The target was 5-hydroxyisourate hydrolase from Bacillales, an enzyme of uric acid breakdown. The site was a patch of strands and neighbouring loops, where exposed leucines lay among histidines and other polar residues.

Target sequence: MPSLSTHVLDLHHGIPAQNVKIELFYQQENEPKELITTVITNSDGRCDEQMVTNENWRQGTYELVFHVSDYYKAKNVCLPTPNFLTTVPVRFNMTESPSHYHVPLLVTPWGYQVYRGS

Starting minibinder, 87 residues: GEYFFADLFRFDEEGNLYPPPSEDLESLSESDFSDKQKEAIRRIAKLLLKTLEEDFGPDGVDEVLEENKDNPVFRFVKFMRKLMGLN

Predicted structure:
């Protein structure tokens, strides 16, 4: 089975983004997406829990949903109402096994960048 | 309001750095920034460089920055490292 990790960086404050809720979904073609797990980032902006296990892993399309608006509200950032970003979805394929998938998120209140690390 | 790095630099819809009006990143120097701005930029640059070192190994950061010089994230990291004198 593959491993899946993420790392959330709050570029607005220049810190790892702690306490960000992240939902992992599995997307089947022409079906509603299926929630696999929900995790919360630690003080390093990473997740201590494995999101993918032998029991829940299937080859296919996945989506991470990062709850960035809630994070910035908790940090008391004064943002326009309604907030520009609400959640950030990142859809990607996990097709190789064994393999490591690292999907960091760099986020500000106004934008984000995602990439695959190694 | 408090000064934050994102108030100085933003990403546009294509993931490119959204600079303050009228200026190229490469035309900016250390003297164009206040001490608070420089501290914020230095903090963000150190965070990103540490993250890249973890992702690509300590010897791989320079290589990945050069191999991805057209990627806006890596261009931004390279700019900040040069601006703040980090290595």
């Amino acid at each position: 089975m593959p491993s899946l990790s993420t790392h959330v960086l709050d570029l607005h404050h220049g810190i790892p983004a702690q306490n960000v809720k992240i939902e992992l979904f599995y997307q089947q073609e022409n079906e509603p997406k299926e929630l696999i797990t929900t995790v919360i980032t630690n003080s390093d902006g990473r997740c201590d829990e494995q999101m993918v296990t032998n029991e829940n892993w299937r080859q296919g399309t996945y989506e991470l949903v990062f709850h960035v608006s809630d994070y910035y509200k908790a940090k008391n950032v004064c943002l326009p109402t309604p907030n520009f970003l609400t959640t950030v979805p990142v859809r990607f394929n996990m097709t190789e096994s064994p393999s490591h998938y690292h999907v960091p998120l760099l986020v500000t209140p106004w934008g984000y960048q995602v990439y695959r690390g190694s | 309001g408090e000064y934050f790095f994102a108030d100085l630099f933003r990403f546009d819809e294509e993931g490119n750095l959204y600079p303050p009006p009228s200026e190229d990143l490469e035309s900016l120097s250390e003297s164009d920034f206040s001490d608070k701005q420089k501290e914020a930029i230095r903090r963000i640059a150190k965070l990103l460089l540490k993250t890249l070192e973890e992702d690509f190994g300590p010897d791989g950061v320079d290589e990945v920055l050069e191999e991805n010089k057209d990627n806006p994230v890596f261009r931004f990291v390279k700019f900040m490292r040069k601006l703040m004198g980090l290595n």

All structures and binding outcomes here were predicted by a model, and none was measured. At the start, the binder leaned mainly on helix 2. Its Leu47, Leu48 and Thr51 covered a largely nonpolar surface around target Leu9, Leu11 and Leu106, while its Glu54 formed a salt bridge with target Arg46 and its Asp55 hydrogen-bonded to target His102 and Tyr115. Val73, in binder helix 4, rested on target Leu106 and Gln113.

Variant F5H/F11Y changed binder Phe5, in a loop, and Phe11, in strand 1, neither in steady contact with the target. Predicted affinity was similar to that of the starting design, which remained the current lead. In a shifted pose, binder His5 met target Tyr112 and binder Phe9 met target Leu11, apparently to no net benefit.

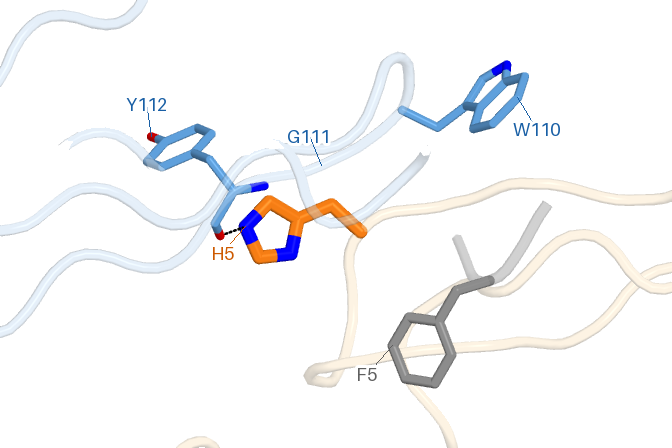
F5H near target Trp110, Gly111 and Tyr112 (blue), with the old side chain gray, the new one orange and the old binder laid onto the new pose. Dashes in these pictures mark polar contacts in a single prediction; the text goes by what most predictions agree on, which may be fewer bonds.

F4T/R10D replaced binder Phe4, in a loop, and Arg10, in strand 1, both also without lasting target contacts. Upon these changes, the complex was predicted to form about as readily, and they were not kept. Binder Thr4 reached target His12 and binder Phe5 reached target Leu11, contacts perhaps too peripheral to matter.

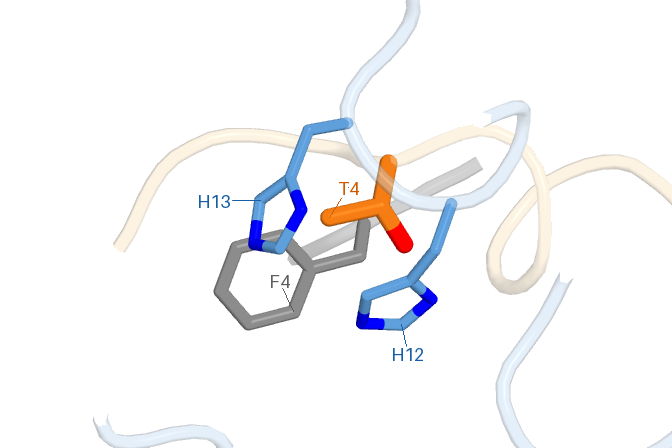
F4T beside target His12 and His13.

N16L/P20F changed binder Asn16, in strand 2, and Pro20, in a loop, neither of which engaged the target steadily. The variant improved predicted binding and became the current lead. The pose shifted, placing binder Leu16 against target Leu11 and Thr108, with a backbone hydrogen bond to His12, and binder Phe20 against target Leu106 and Gln113. Binder Leu17 gained a backbone hydrogen bond to target Thr108 and contact with Trp110, although binder Asp55 lost its bonds to target Tyr115 and Ser118. The added nonpolar surface probably drew strand 2 into the interface, but neither change was tested alone.

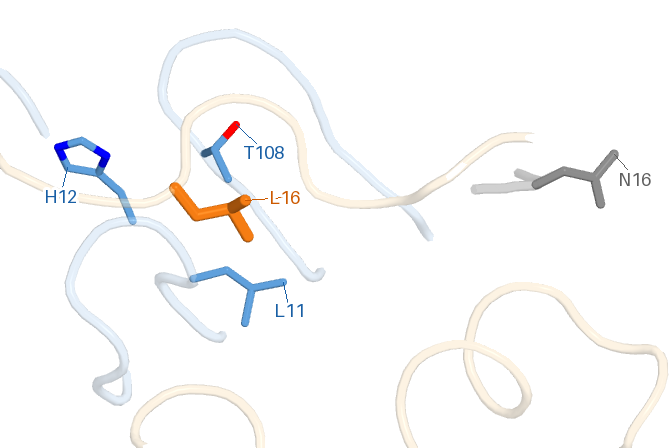
N16L with target Leu11, His12 and Thr108, the old binder laid onto the new pose.

Variant Y18F/F20Q/I44K altered binder Tyr18 (strand 2), which touched target Trp110, binder Phe20, on target Leu106 and Gln113, and binder Ile44 (helix 2), on target Leu11. Predicted affinity was lower than the current lead's. The pose moved, and binder Lys44 hydrogen-bonded to the backbone of target Leu11 and His12, but binder Gln20 had no steady partner and Leu16 lost its hold. The new polar bonds seemingly did not repay the lost nonpolar packing.

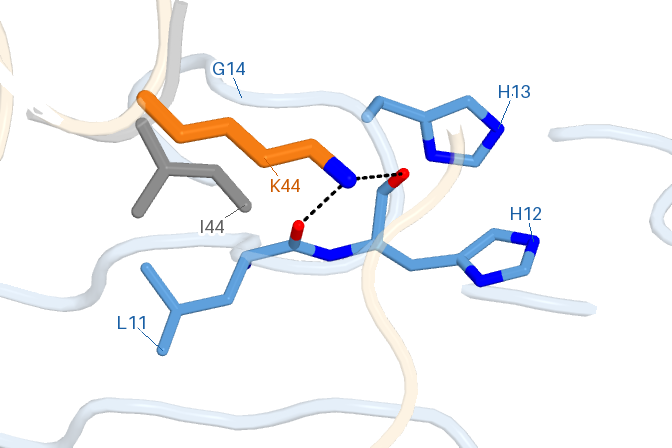
I44K beside target Leu11, His12, His13 and Gly14.

E14L/L48E changed binder Glu14, a loop residue grazing target His12, Val77 and Cys78, and binder Leu48, which sat in helix 2 against target Leu11 and Leu106. The modelled complex formed far less readily, and no reliable pose emerged. Burying a carboxylate between leucines was a likely cost, though E14L may have contributed.

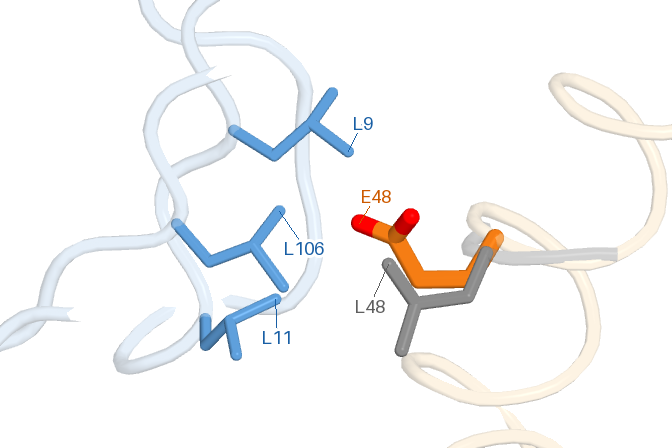
L48E with target Leu9, Leu11 and Leu106, the variant laid onto the earlier pose.

P19F replaced binder Pro19, in strand 2, which lay against target Thr108, Gly111 and Tyr112. This single change greatly improved predicted binding and was carried forward. Binder Phe19 settled against target Leu11 and Gln113, while binder Phe20 gave up its contact with the latter. The larger ring probably covered this surface better, and removing proline may also have eased the strand's backbone geometry.

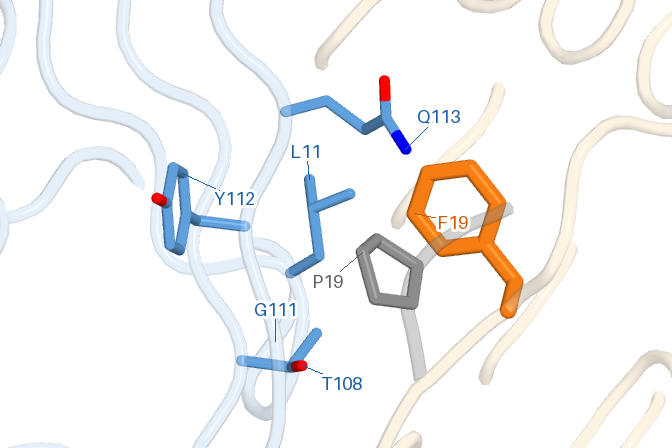
P19F among target Leu11, Thr108, Gly111, Tyr112 and Gln113.

Variant Y18I/R81K changed binder Tyr18, on target Trp110, and binder Arg81, a helix 4 residue with no steady target partner. Computed affinity was lower than the current lead's. Binder Ile18 still touched target Trp110 and took over the backbone hydrogen bond to Thr108 from binder Leu17, which bonded to target His12 instead. This suggested that strand 2 had slipped into a less favorable alignment.

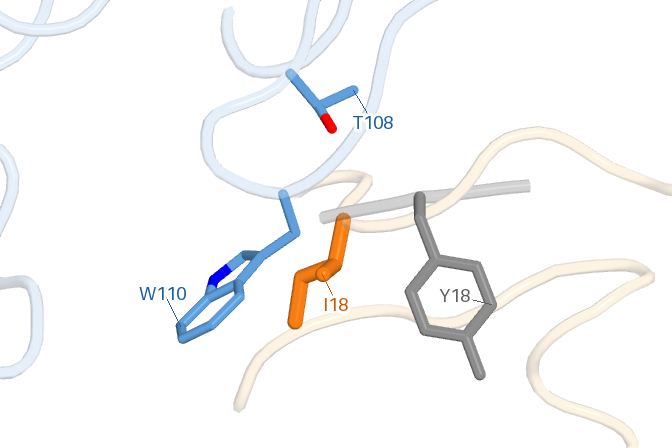
Y18I with target Thr108 and Trp110.

I44F/F74Y enlarged binder Ile44, on target Leu11, and binder Phe74 (helix 4), on target Tyr115. Upon these changes, the complex was expected to form far less readily. Both positions kept their partners, but binder Leu16 left target Thr108 and binder Leu17 lost its backbone-to-backbone hydrogen bond with target Trp110. The extra bulk may have unseated strand 2, though the contacts did not fully explain so large a drop.

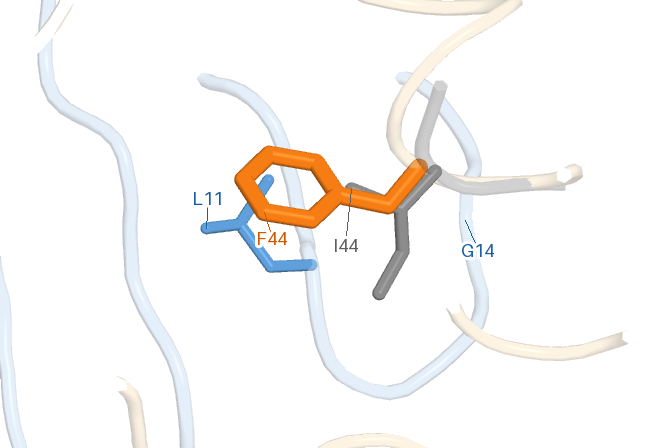
I44F beside target Leu11 and Gly14.

L17V/R43Y/V73I changed binder Leu17, which held target Thr108, Pro109 and Trp110, binder Arg43 (helix 2), which brushed target His13 and Gly14, and binder Val73, on target Leu106, Gln113 and Tyr115. The variant sharply reduced predicted binding and could not be placed with confidence. Valine's shorter, branched side chain may have fitted poorly at position 17, but the three effects could not be separated.

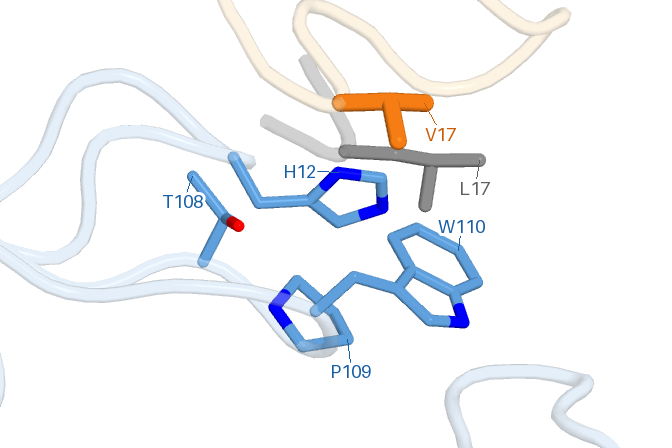
L17V with target His12, Thr108, Pro109 and Trp110.

Variant D12H/T51Q replaced binder Asp12 (strand 1), in marginal contact with target His12, and binder Thr51 (helix 2), set against target His7 and Leu9. Predicted affinity was far lower, with no dependable pose to inspect. One possibility was that glutamine was too long for the space threonine had occupied.

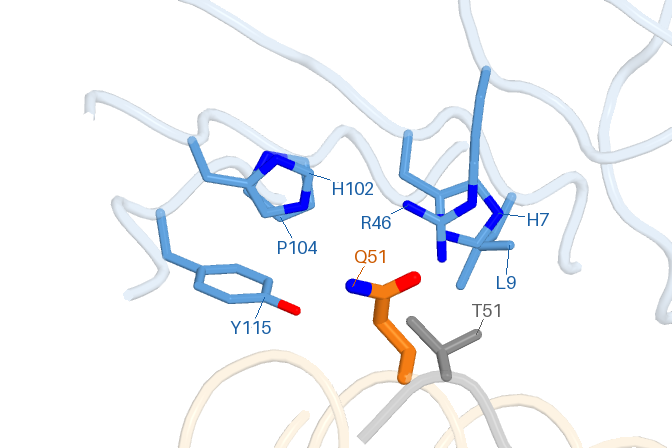
T51Q among target His7, Leu9, Arg46, His102, Pro104 and Tyr115.

F5P/L52F/N71D changed binder Phe5 and Leu52 (helix 2), both lacking steady target contacts, and binder Asn71, a loop residue skimming target Tyr115. The modelled complex formed more readily, and all three changes entered the current lead. Binder Phe52 now lay against target Tyr115, while binder Pro5 and Asp71 gained no contacts. The aromatic pairing was the most plausible cause, although no variant isolated it.

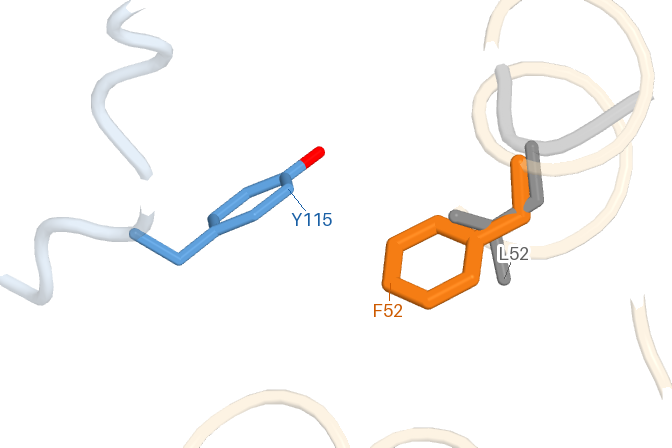
L52F beside target Tyr115.

L17P/L47V/D55A altered binder Leu17, on target Thr108 to Trp110, and two helix 2 residues. Binder Leu47 covered target Leu9, Gly14, Ile15 and Pro16, and binder Asp55 made a salt bridge with target Arg46 and a hydrogen bond to His102. The variant greatly reduced computed binding and left the pose uncertain. Each change could have hurt: proline cannot donate a backbone hydrogen bond, valine has less reach, and alanine has no charge.

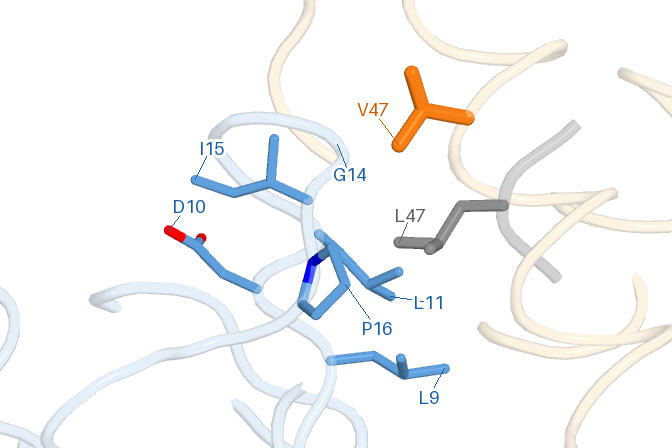
L47V with target Leu9, Asp10, Leu11, Gly14, Ile15 and Pro16.

Variant R10Q changed binder Arg10, which by then rested on target Trp110. Predicted affinity was similar, and the current lead stayed. Binder Gln10 kept the same contact, suggesting that it did not depend on a positive charge.

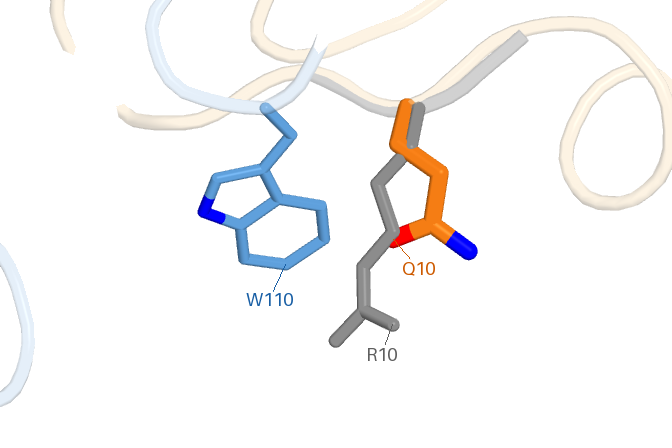
R10Q beside target Trp110.

R10S/L16N/P21F replaced binder Arg10, on target Trp110, binder Leu16, which touched target Thr108 and hydrogen-bonded to His12, and binder Pro21, a loop residue on target Gln113. The complex was predicted to form far less readily. Binder Ser10 and Phe21 made no lasting contacts, binder Asn16 merely touched target His12, and binder Leu17 moved its backbone hydrogen bond from target Thr108 to His12. Losing several supports together probably displaced strand 2.

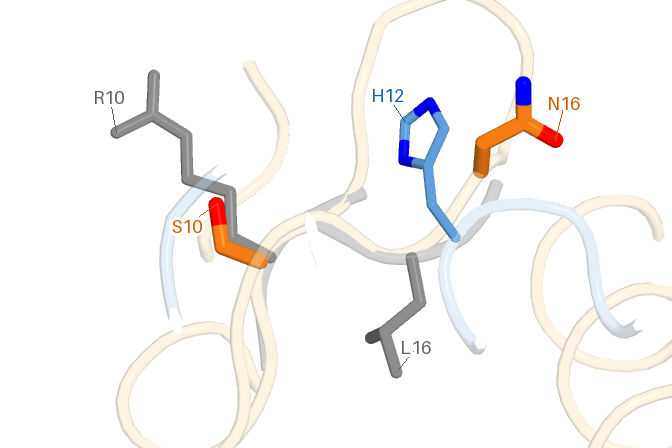
L16N and R10S with target His12, the old binder laid onto the new pose.

L17A shortened binder Leu17, which lay against target Pro109 and Trp110 and made backbone hydrogen bonds to Thr108 and Trp110. The change reduced predicted binding. Binder Ala17 kept the bond to target Thr108 and still touched Trp110, but lost the Pro109 contact and the bond to Trp110. Binder Arg10 also left target Trp110. The leucine side chain thus appeared to help position the surrounding backbone.

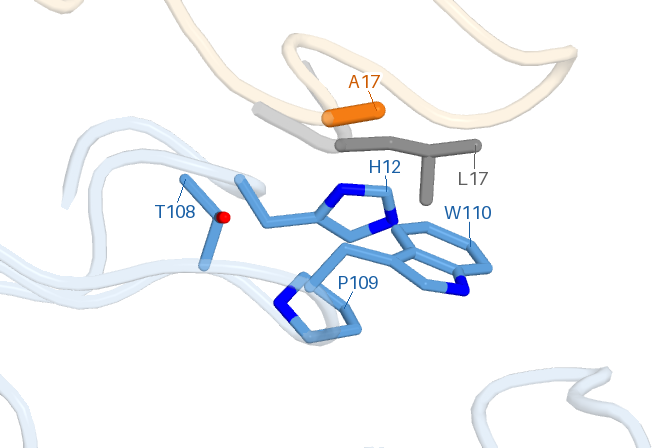
L17A with target His12, Thr108, Pro109 and Trp110.

Variant R10Q/L47M changed binder Arg10, on target Trp110, and binder Leu47, on target Leu9 and Gly14 to Pro16. Expected affinity was similar to the current lead's, and neither change was kept. Both new residues retained those contacts, and binder Leu16 gained one with target Leu11. Flexible, nonpolar methionine seemed an adequate substitute for leucine.

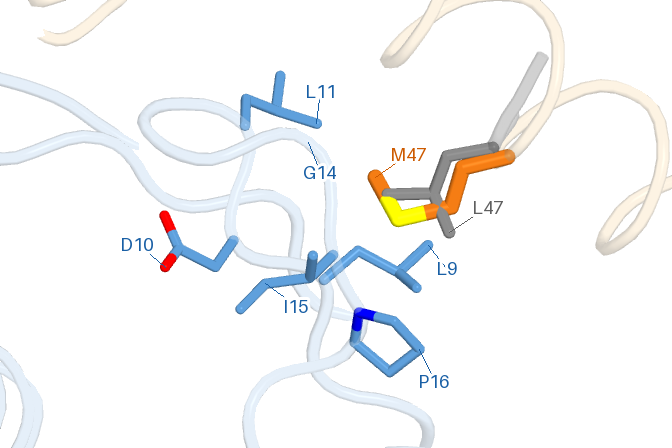
L47M with target Leu9, Asp10, Leu11, Gly14, Ile15 and Pro16.

Y18I/L49V changed binder Tyr18, on target Trp110, and binder Leu49, a helix 2 residue without a steady target contact. The modelled complex formed less readily. As in Y18I/R81K, binder Ile18 made a backbone hydrogen bond to target Thr108, binder Leu17 bonded to target His12, and binder Leu16 left target Thr108. The repeated rearrangement pointed to Y18I, though it was never tested alone.

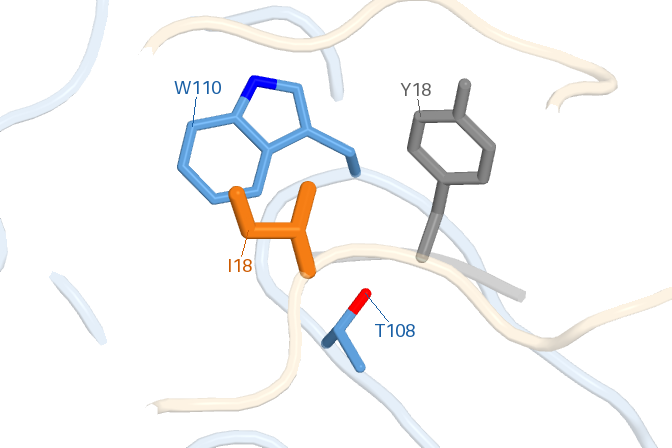
Y18I beside target Thr108 and Trp110.

The best design overall carried F5P/N16L/P19F/P20F/L52F/N71D. It was predicted to bind far better than the start, with a confidently modelled interface.

Final sequence: GEYFPADLFRFDEEGLLYFFPSEDLESLSESDFSDKQKEAIRRIAKLLLKTFEEDFGPDGVDEVLEENKDDPVFRFVKFMRKLMGLN

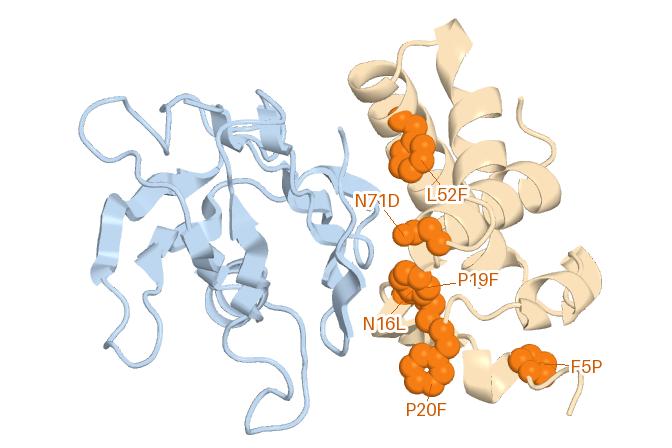
The whole final complex, with the target pale blue, the binder pale orange and side chains that differ from the start as orange spheres.

The predictions favored a binder that added a strand contact to its helical one. In strand 2, they favored leucines at binder positions 16 and 17, with backbone hydrogen bonds to target His12, Thr108 and Trp110, tyrosine at 18 against target Trp110, and phenylalanine at 19 against target Leu11 and Gln113. The evidence was cleanest for binder Leu17 and Phe19, each isolated by a single change.

In the helices, the favored binder had aliphatic side chains at 44, 47 and 48 over the target's leucine patch, with methionine tolerated at 47, and a compact threonine at 51. Its aromatic residues at 52 and 74 and valine at 73 gathered around target Tyr115, while acidic residues at 54 and 55 paired with target Arg46. The predictions argued against trimming binder Leu17. Less certainly, because these changes came in combinations, they also argued against charge at 44 or 48, extra bulk at 44 or 51, polar residues at 16 or 20, and isoleucine at 18.